Biochemist: One tryptophan stands out on this target, a broad aromatic surface on a helix, with a mix of acidic and greasy neighbours. The target is a DUF6036 domain-containing protein from bacteria, and the binder is a nanobody. Both are numbered sequentially along the chains shown, not by an antibody scheme.

Target: MGKTSVRFASVEDVIVHKVIAGRPRDLEDVRSILIKNPGVDLAYVRRWLKEFSEALAEPFLERFEQTWEESQ

Starting nanobody: QVQLQESGGGLVQPGGSLRLSCAASGSILSFLIMGWYRQAPGKQRELVAAIFNDGGTIYADSVKGRFTISRDNAKNTVYLQMNSLKPEDTAVYYCTAKEFRADELYWGQGTQVTVSS

Structural biologist: That tryptophan is Trp48. In the starting model, the binder's Lys98, Ala102 and Leu105, all in CDR3, meet it. Lys98 also pairs with the target's Asp13, while Arg101 reaches Glu12 and Asp41. The binder's Leu47 and Ile33 cover the greasy side, around the target's Phe52. Structures and verdicts alike are computed: each statement about binding is a prediction drawn from a modelled interface, and nobody knows whether any of these designs really binds. A mutant becomes the current lead only if it is predicted to be better; otherwise its changes are dropped.

Biochemist: Take S30W/L105Y first. Ser30, in CDR1, only grazes the target's Arg7, and Leu105 rests against Trp48. What do two larger aromatics do?

Structural biologist: The mutant falls far behind in the prediction. The model finds no placement it trusts, so there are no new contacts to read. Added bulk at both positions may be hard to fit, but the two effects can't be separated.

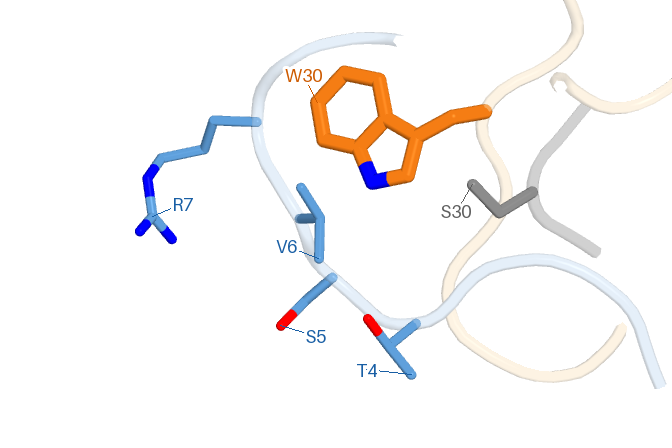
S30W, with the old side chain in gray, the new one in orange and the target's Thr4, Ser5, Val6 and Arg7 in blue. Dashes in these pictures mark polar contacts in a single prediction; the text counts only contacts that most of the models share.

Biochemist: Next is D54E/F100I. Asp54, in CDR2, makes slight contact with the target's His17. Phe100, in CDR3, lies against Arg7, Phe8 and Ala9.

Structural biologist: This one is predicted to weaken binding, and its pose is uncertain. Glu keeps the negative charge of Asp, whereas Ile gives up an aromatic ring, so the loss at 100 may matter more. That remains an inference.

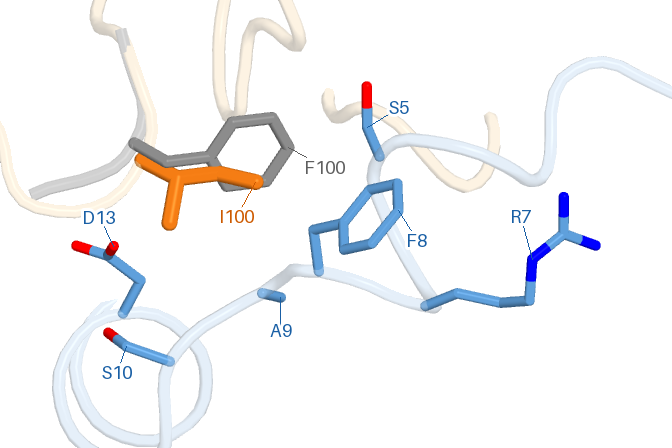
F100I near the target's Arg7, Phe8, Ala9 and Asp13.

Biochemist: What about I58F/R101N? Ile58 packs against the target's Leu56. Arg101 touches Ser10 and Tyr44, forms salt bridges with Glu12 and Asp41, and hydrogen-bonds to Asp13 through its backbone.

Structural biologist: By the score, the mutant is inferior to the current lead. No reliable arrangement emerges. Asn is much shorter than Arg and probably reaches less of the surface, though the bulkier Phe58 could also contribute.

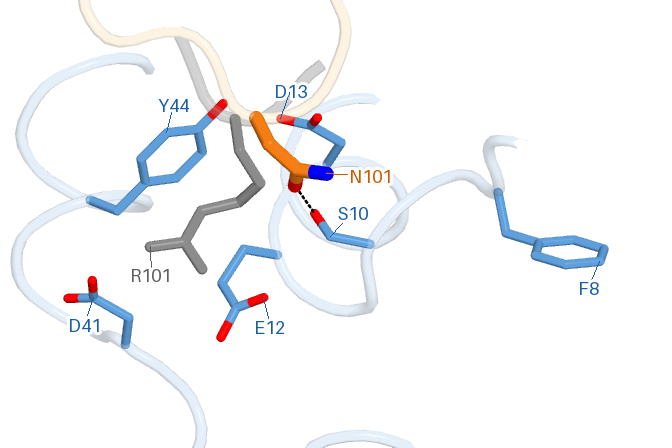
R101N near the target's Ser10, Glu12, Asp13, Asp41 and Tyr44.

Biochemist: Keep R101N but pair it with K98R. Lys98 has a salt bridge with Asp13, a hydrogen bond to Tyr44 and packing on Trp48. Arg would preserve the positive charge.

Structural biologist: Even so, the modelled interface deteriorates sharply, and the pose can't be trusted. Charge alone evidently doesn't secure this pair of changes; Arg98 is larger than Lys and may not fit the same space.

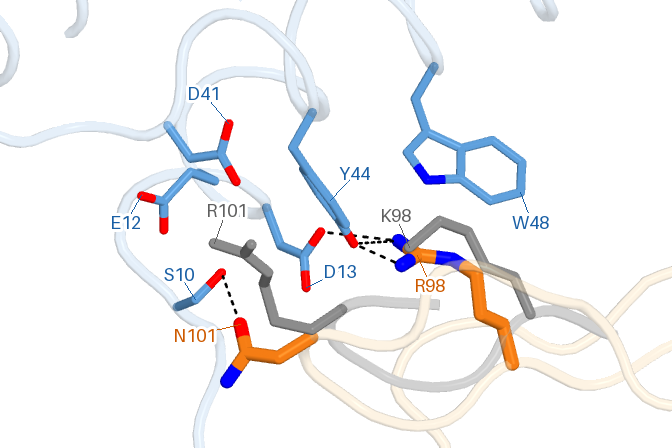
K98R and R101N near the target's Asp13, Asp41, Tyr44 and Trp48.

Biochemist: Now F52I/F100L. The binder's own Phe52, in CDR2, packs on His17, and Phe100 covers Arg7, Phe8 and Ala9.

Structural biologist: A large predicted loss. The model doesn't commit to a binding arrangement. Both changes replace an aromatic ring with a smaller aliphatic chain, which plausibly reduces contact, but neither can be blamed alone.

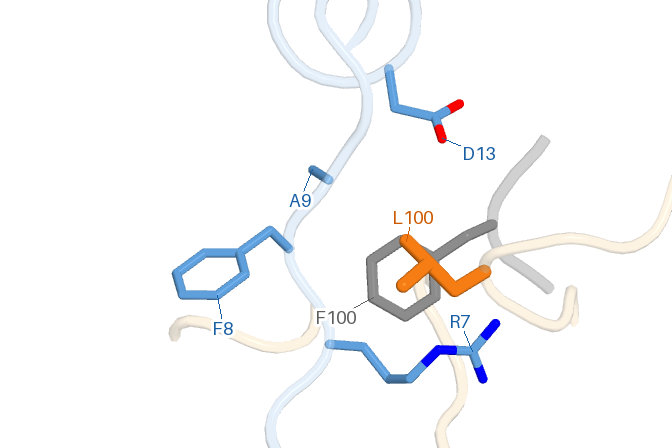
F100L, laid onto the earlier design's pose, near the target's Arg7, Phe8, Ala9 and Asp13.

Biochemist: Then A102E/E104Q. Ala102 hydrogen-bonds to Trp48 through its backbone, and Glu104 has only passing contact with Arg47 and Trp48.

Structural biologist: It comes out behind in the prediction, again without a dependable pose. A likely reason is that Glu102 puts a large, charged side chain where a small one sat close to Trp48.

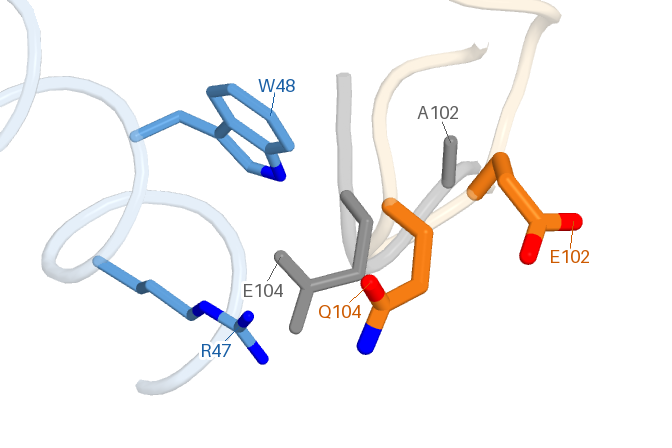
A102E and E104Q near the target's Arg47 and Trp48.

Biochemist: How does R101G/E104D fare? It strips away the side chain that reaches Ser10, Tyr44, Glu12 and Asp41, and shortens the acid at 104.

Structural biologist: Binding is predicted to be weaker, with no settled pose. Gly has no side chain to replace Arg101's contacts, the simplest explanation, while E104D keeps the same charge.

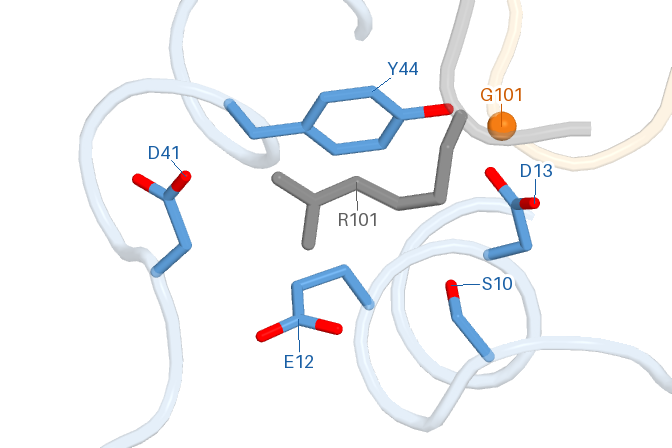
R101G near the target's Ser10, Glu12, Asp13, Asp41 and Tyr44.

Biochemist: F52M/L105Y changes the binder's Phe52, on His17, and Leu105, on Trp48.

Structural biologist: The mutant is far inferior by the score, and the modelled placement is unreliable. Met52 is flexible and lacks the ring, while Tyr105 brings bulk and a polar hydroxyl to a greasy contact. Either could hurt.

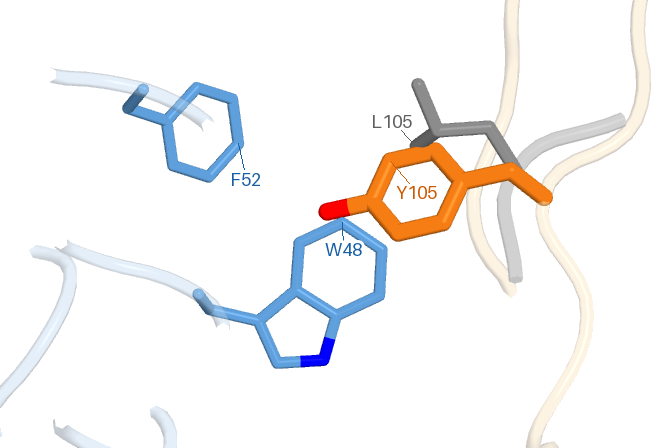
L105Y, laid onto the earlier design's pose, near the target's Trp48 and Phe52.

Biochemist: S30N/R101K is gentler: a slightly larger polar residue near Arg7, and Lys for Arg at 101, keeping the charge.

Structural biologist: The prediction barely moves, so the current lead stays. This time the pose is clear. Asn30 packs on Arg7, and the binder's Phe52 also reaches Ile20. Lys101 keeps Ser10 and backbone hydrogen bonds to Asp13 and Tyr44, but its salt bridges are absent. The gains may offset that loss.

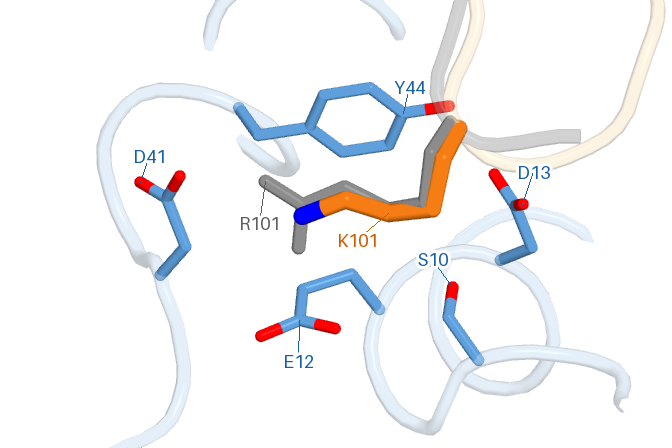
R101K near the target's Ser10, Glu12, Asp13, Asp41 and Tyr44.

Biochemist: And K98H/D103N? Lys98 serves Asp13, Tyr44 and Trp48; Asp103 hydrogen-bonds to Arg47 through its backbone.

Structural biologist: The modelled interface gets worse, and its geometry is not resolved with confidence. His is shorter than Lys and often uncharged, so it is probably a poorer partner for Asp13. Losing Asp103's charge near Arg47 could add to the problem.

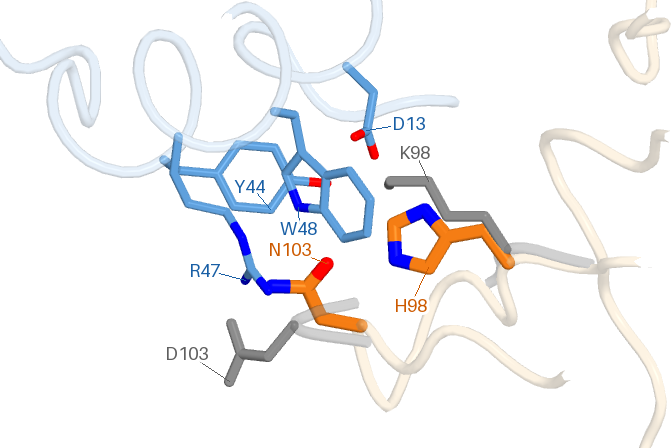
K98H and D103N, laid onto the earlier design's pose, near the target's Asp13, Tyr44, Arg47 and Trp48.

Biochemist: Try I28Q/R101Q. Ile28 has no lasting contact with the target, while Arg101 has the contacts we've discussed.

Structural biologist: Behind the current lead once more, and without a trustworthy pose. Gln101 is uncharged, but the contacts don't show whether that, or the change at 28, accounts for the drop.

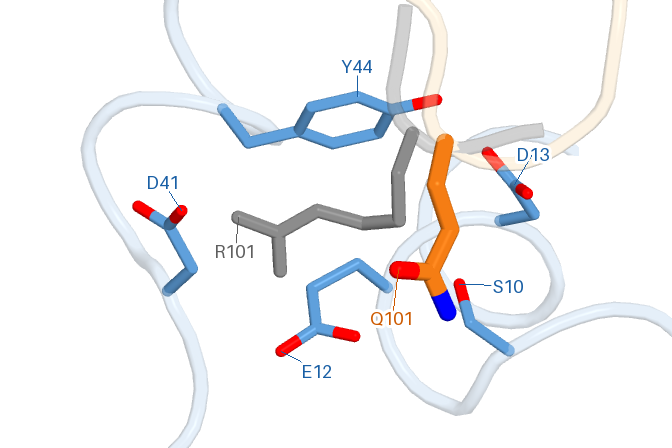
R101Q near the target's Ser10, Glu12, Asp13, Asp41 and Tyr44.

Biochemist: I33L/G56S makes two small changes. Ile33 packs on the target's Phe52, and Gly56, in CDR2, just brushes His17.

Structural biologist: Here the prediction improves by a wide margin, and the mutant becomes the current lead, carrying Leu33 and Ser56 forward. Leu33 still packs on the target's Phe52. Ser56 now hydrogen-bonds to His17, a polar contact Gly's missing side chain couldn't offer. The binder's Phe52 also reaches Ile20, and Phe100 reaches Asp13. The new bond may help, but the two changes aren't separated.

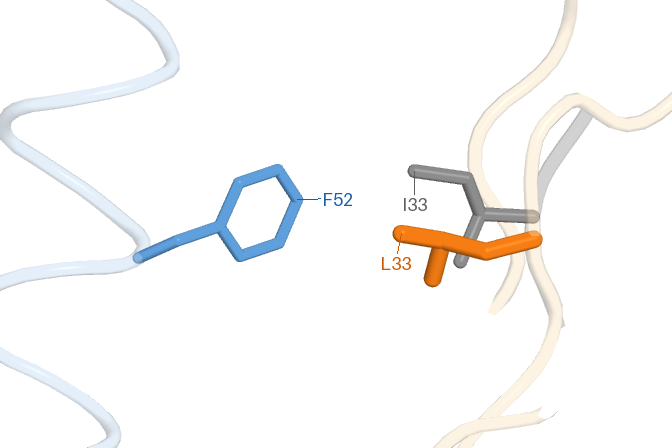
I33L beside the target's Phe52.

Biochemist: On that new lead, A102E/E104A. Ala102's backbone now hydrogen-bonds to both Tyr44 and Trp48; Glu104 still makes only light contact with Arg47 and Trp48.

Structural biologist: The mutant drops far behind, and confidence in the pose goes with it. Glu102 is again the larger, charged newcomer, so the earlier inference about crowding near Trp48 still fits, without being proved.

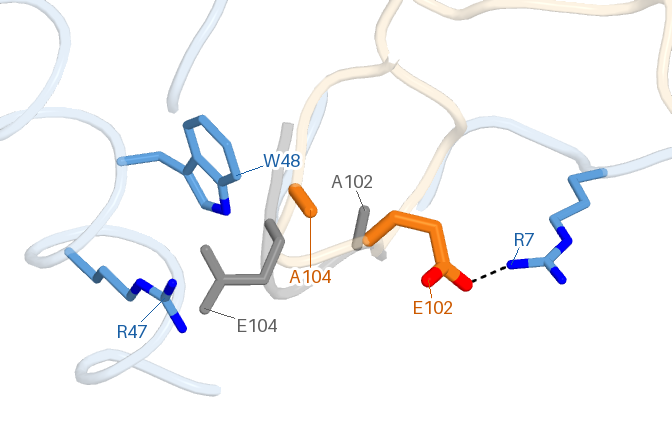
A102E and E104A near the target's Arg7, Arg47 and Trp48.

Biochemist: D54H/F100L comes next. Asp54 lies at the edge of His17, and Phe100 now packs on Arg7, Phe8, Ala9 and Asp13.

Structural biologist: It is predicted to weaken binding greatly, with no convincing pose. His54 swaps a negative charge for a ring beside the target's own His17, and Leu100 loses an aromatic surface. Which matters more is open.

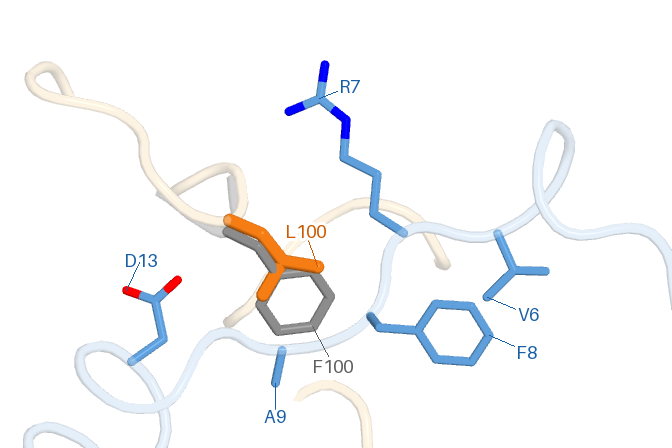
F100L near the target's Arg7, Phe8, Ala9 and Asp13.

Biochemist: L33Y/S56G tests both recent positions. Leu33 packs on the target's Phe52, and Ser56 hydrogen-bonds to His17. Gly56 would restore the starting residue.

Structural biologist: A steep predicted decline, and no firm pose. Gly can't supply Ser56's side-chain hydrogen bond, while Tyr33 is bigger and more polar than Leu. The pair doesn't reveal how the loss divides.

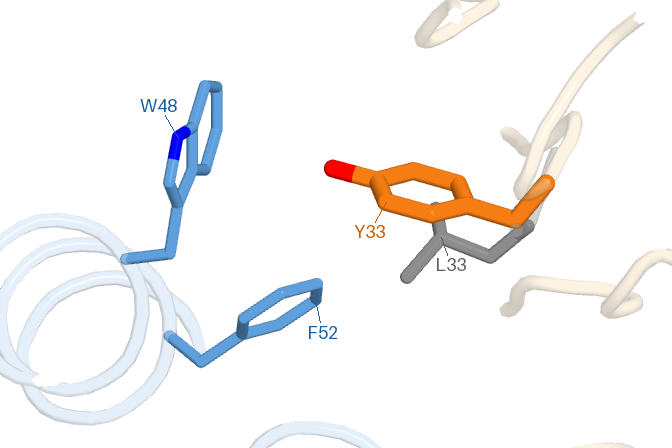
L33Y near the target's Trp48 and Phe52.

Biochemist: F100L/L105I stays hydrophobic throughout. Phe100 covers Arg7, Phe8, Ala9 and Asp13, and Leu105 covers Trp48.

Structural biologist: Nevertheless, the mutant is far inferior by the score, although its pose is clear. Leu100 keeps all four contacts and adds a backbone hydrogen bond to Arg7. Ile105 still packs on Trp48, and Asp103 gains a salt bridge with Arg47. The listed contacts don't explain the drop.

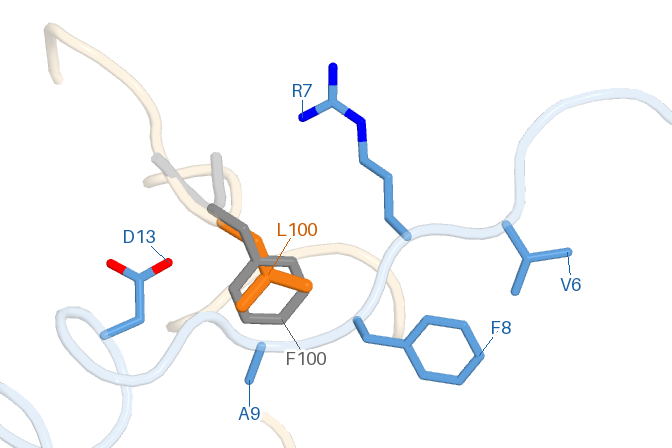
F100L near the target's Arg7, Phe8, Ala9 and Asp13.

Biochemist: S56D/R101L, then. Ser56 hydrogen-bonds to His17. In this lead Arg101 packs on Ser10, has a salt bridge with Glu12 and backbone hydrogen bonds to Asp13 and Tyr44, but sits near the like-charged Lys3.

Structural biologist: Essentially level, so neither change is adopted. Asp56 keeps the hydrogen bond, packs on His17 and gains a salt bridge with Arg23. Leu101 packs on Lys3 and Ser10 and keeps both backbone bonds. Losing the pairing with Glu12 may be balanced by relief from Lys3 and by Asp56's new contacts.

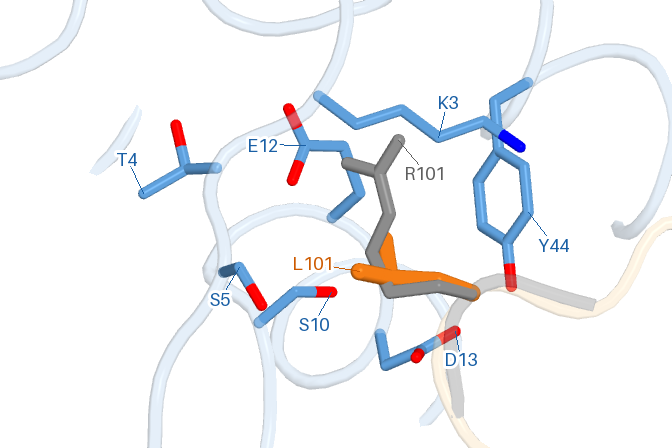
R101L near the target's Lys3, Ser10, Glu12, Asp13 and Tyr44.

Biochemist: K98P/A102S: Lys98 holds Asp13 and Tyr44 and packs on Trp48 and the target's Phe52, while Ala102's backbone bonds to Tyr44 and Trp48.

Structural biologist: Much worse in the prediction, with the pose left in doubt. Pro98 has neither Lys98's charge nor its reach, a likely cause. Ser102 is a milder change, though it isn't cleared.

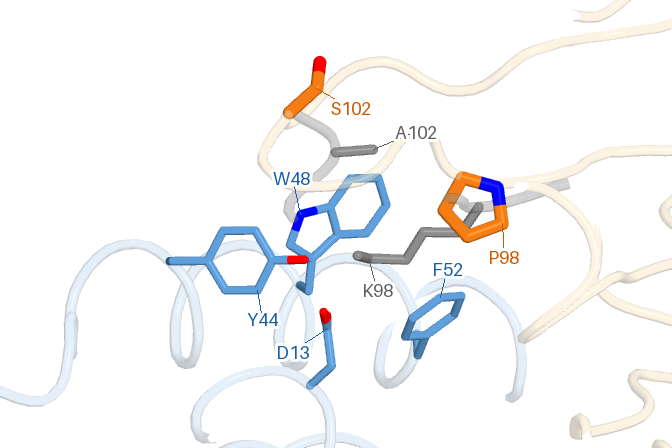
K98P and A102S, laid onto the earlier design's pose, near the target's Asp13, Tyr44, Trp48 and Phe52.

Biochemist: L32F/E104S now. Leu32, in CDR1, packs on Asp13, and Glu104 has its usual faint contact with Arg47 and Trp48.

Structural biologist: This mutant comes out ahead, a plain gain, and takes over as the current lead with both changes. Phe32 packs on Asp13, Val16 and His17; Ser104 just skims Trp48. Phe100 loses Arg7. The larger aromatic at 32 probably helps by covering more surface, but E104S wasn't tested apart from it.

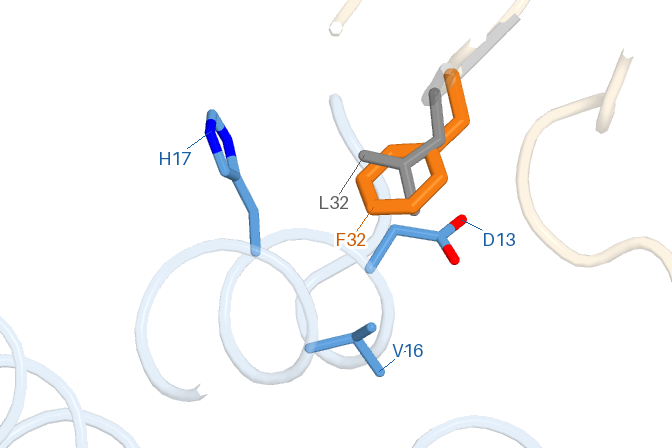
L32F near the target's Asp13, Val16 and His17.

Biochemist: So which design finishes on top?

Structural biologist: This last one. It carries L32F, I33L, G56S and E104S, and is predicted to be far better than the start.

Final nanobody: QVQLQESGGGLVQPGGSLRLSCAASGSILSFFLMGWYRQAPGKQRELVAAIFNDGSTIYADSVKGRFTISRDNAKNTVYLQMNSLKPEDTAVYYCTAKEFRADSLYWGQGTQVTVSS

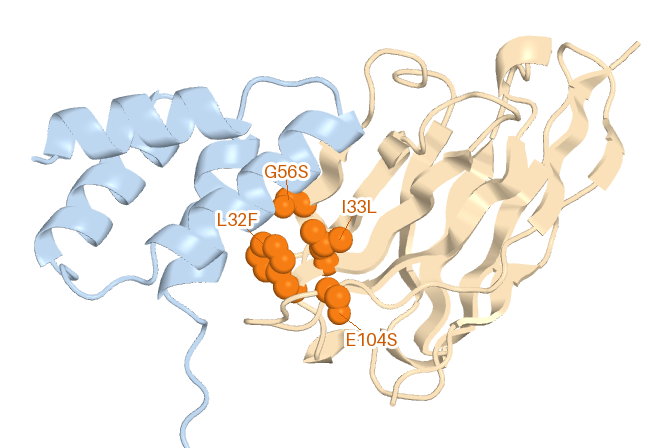
The whole final complex, with the target in pale blue, the binder in pale orange and the side chains that differ from the start as orange spheres.

Biochemist: What does this target want from a binder?

Structural biologist: The predictions favor a Lys at 98, facing Asp13, Tyr44 and Trp48. Arg, His and Pro there all came out behind, though always with a second change. Beside it, they favor a small Ala at 102, whose backbone meets Trp48, and Leu at 105 to pack on that ring; Tyr and Ile mutants at 105 fared badly, also in pairs.

Biochemist: And the greasy and polar patches?

Structural biologist: Keep Phe at 52 and 100, since every mutant with an aliphatic replacement lost ground. Phe32 suits the Asp13, Val16 and His17 surface, and Leu33 suits the target's Phe52. At 56, a side chain that can hydrogen-bond to His17 looks useful: Ser is in the best design, and Asp held level in its pair.

Biochemist: Is Arg101 essential?

Structural biologist: Apparently not. Lys and Leu mutants held level, while Asn, Gly and Gln mutants fell behind, so a salt bridge there seems dispensable. The things to avoid are a large acid at 102, extra bulk at 105, and trading away Lys98. Since every mutant carried two changes, these are leanings rather than rules, and only an experiment could show whether the design binds.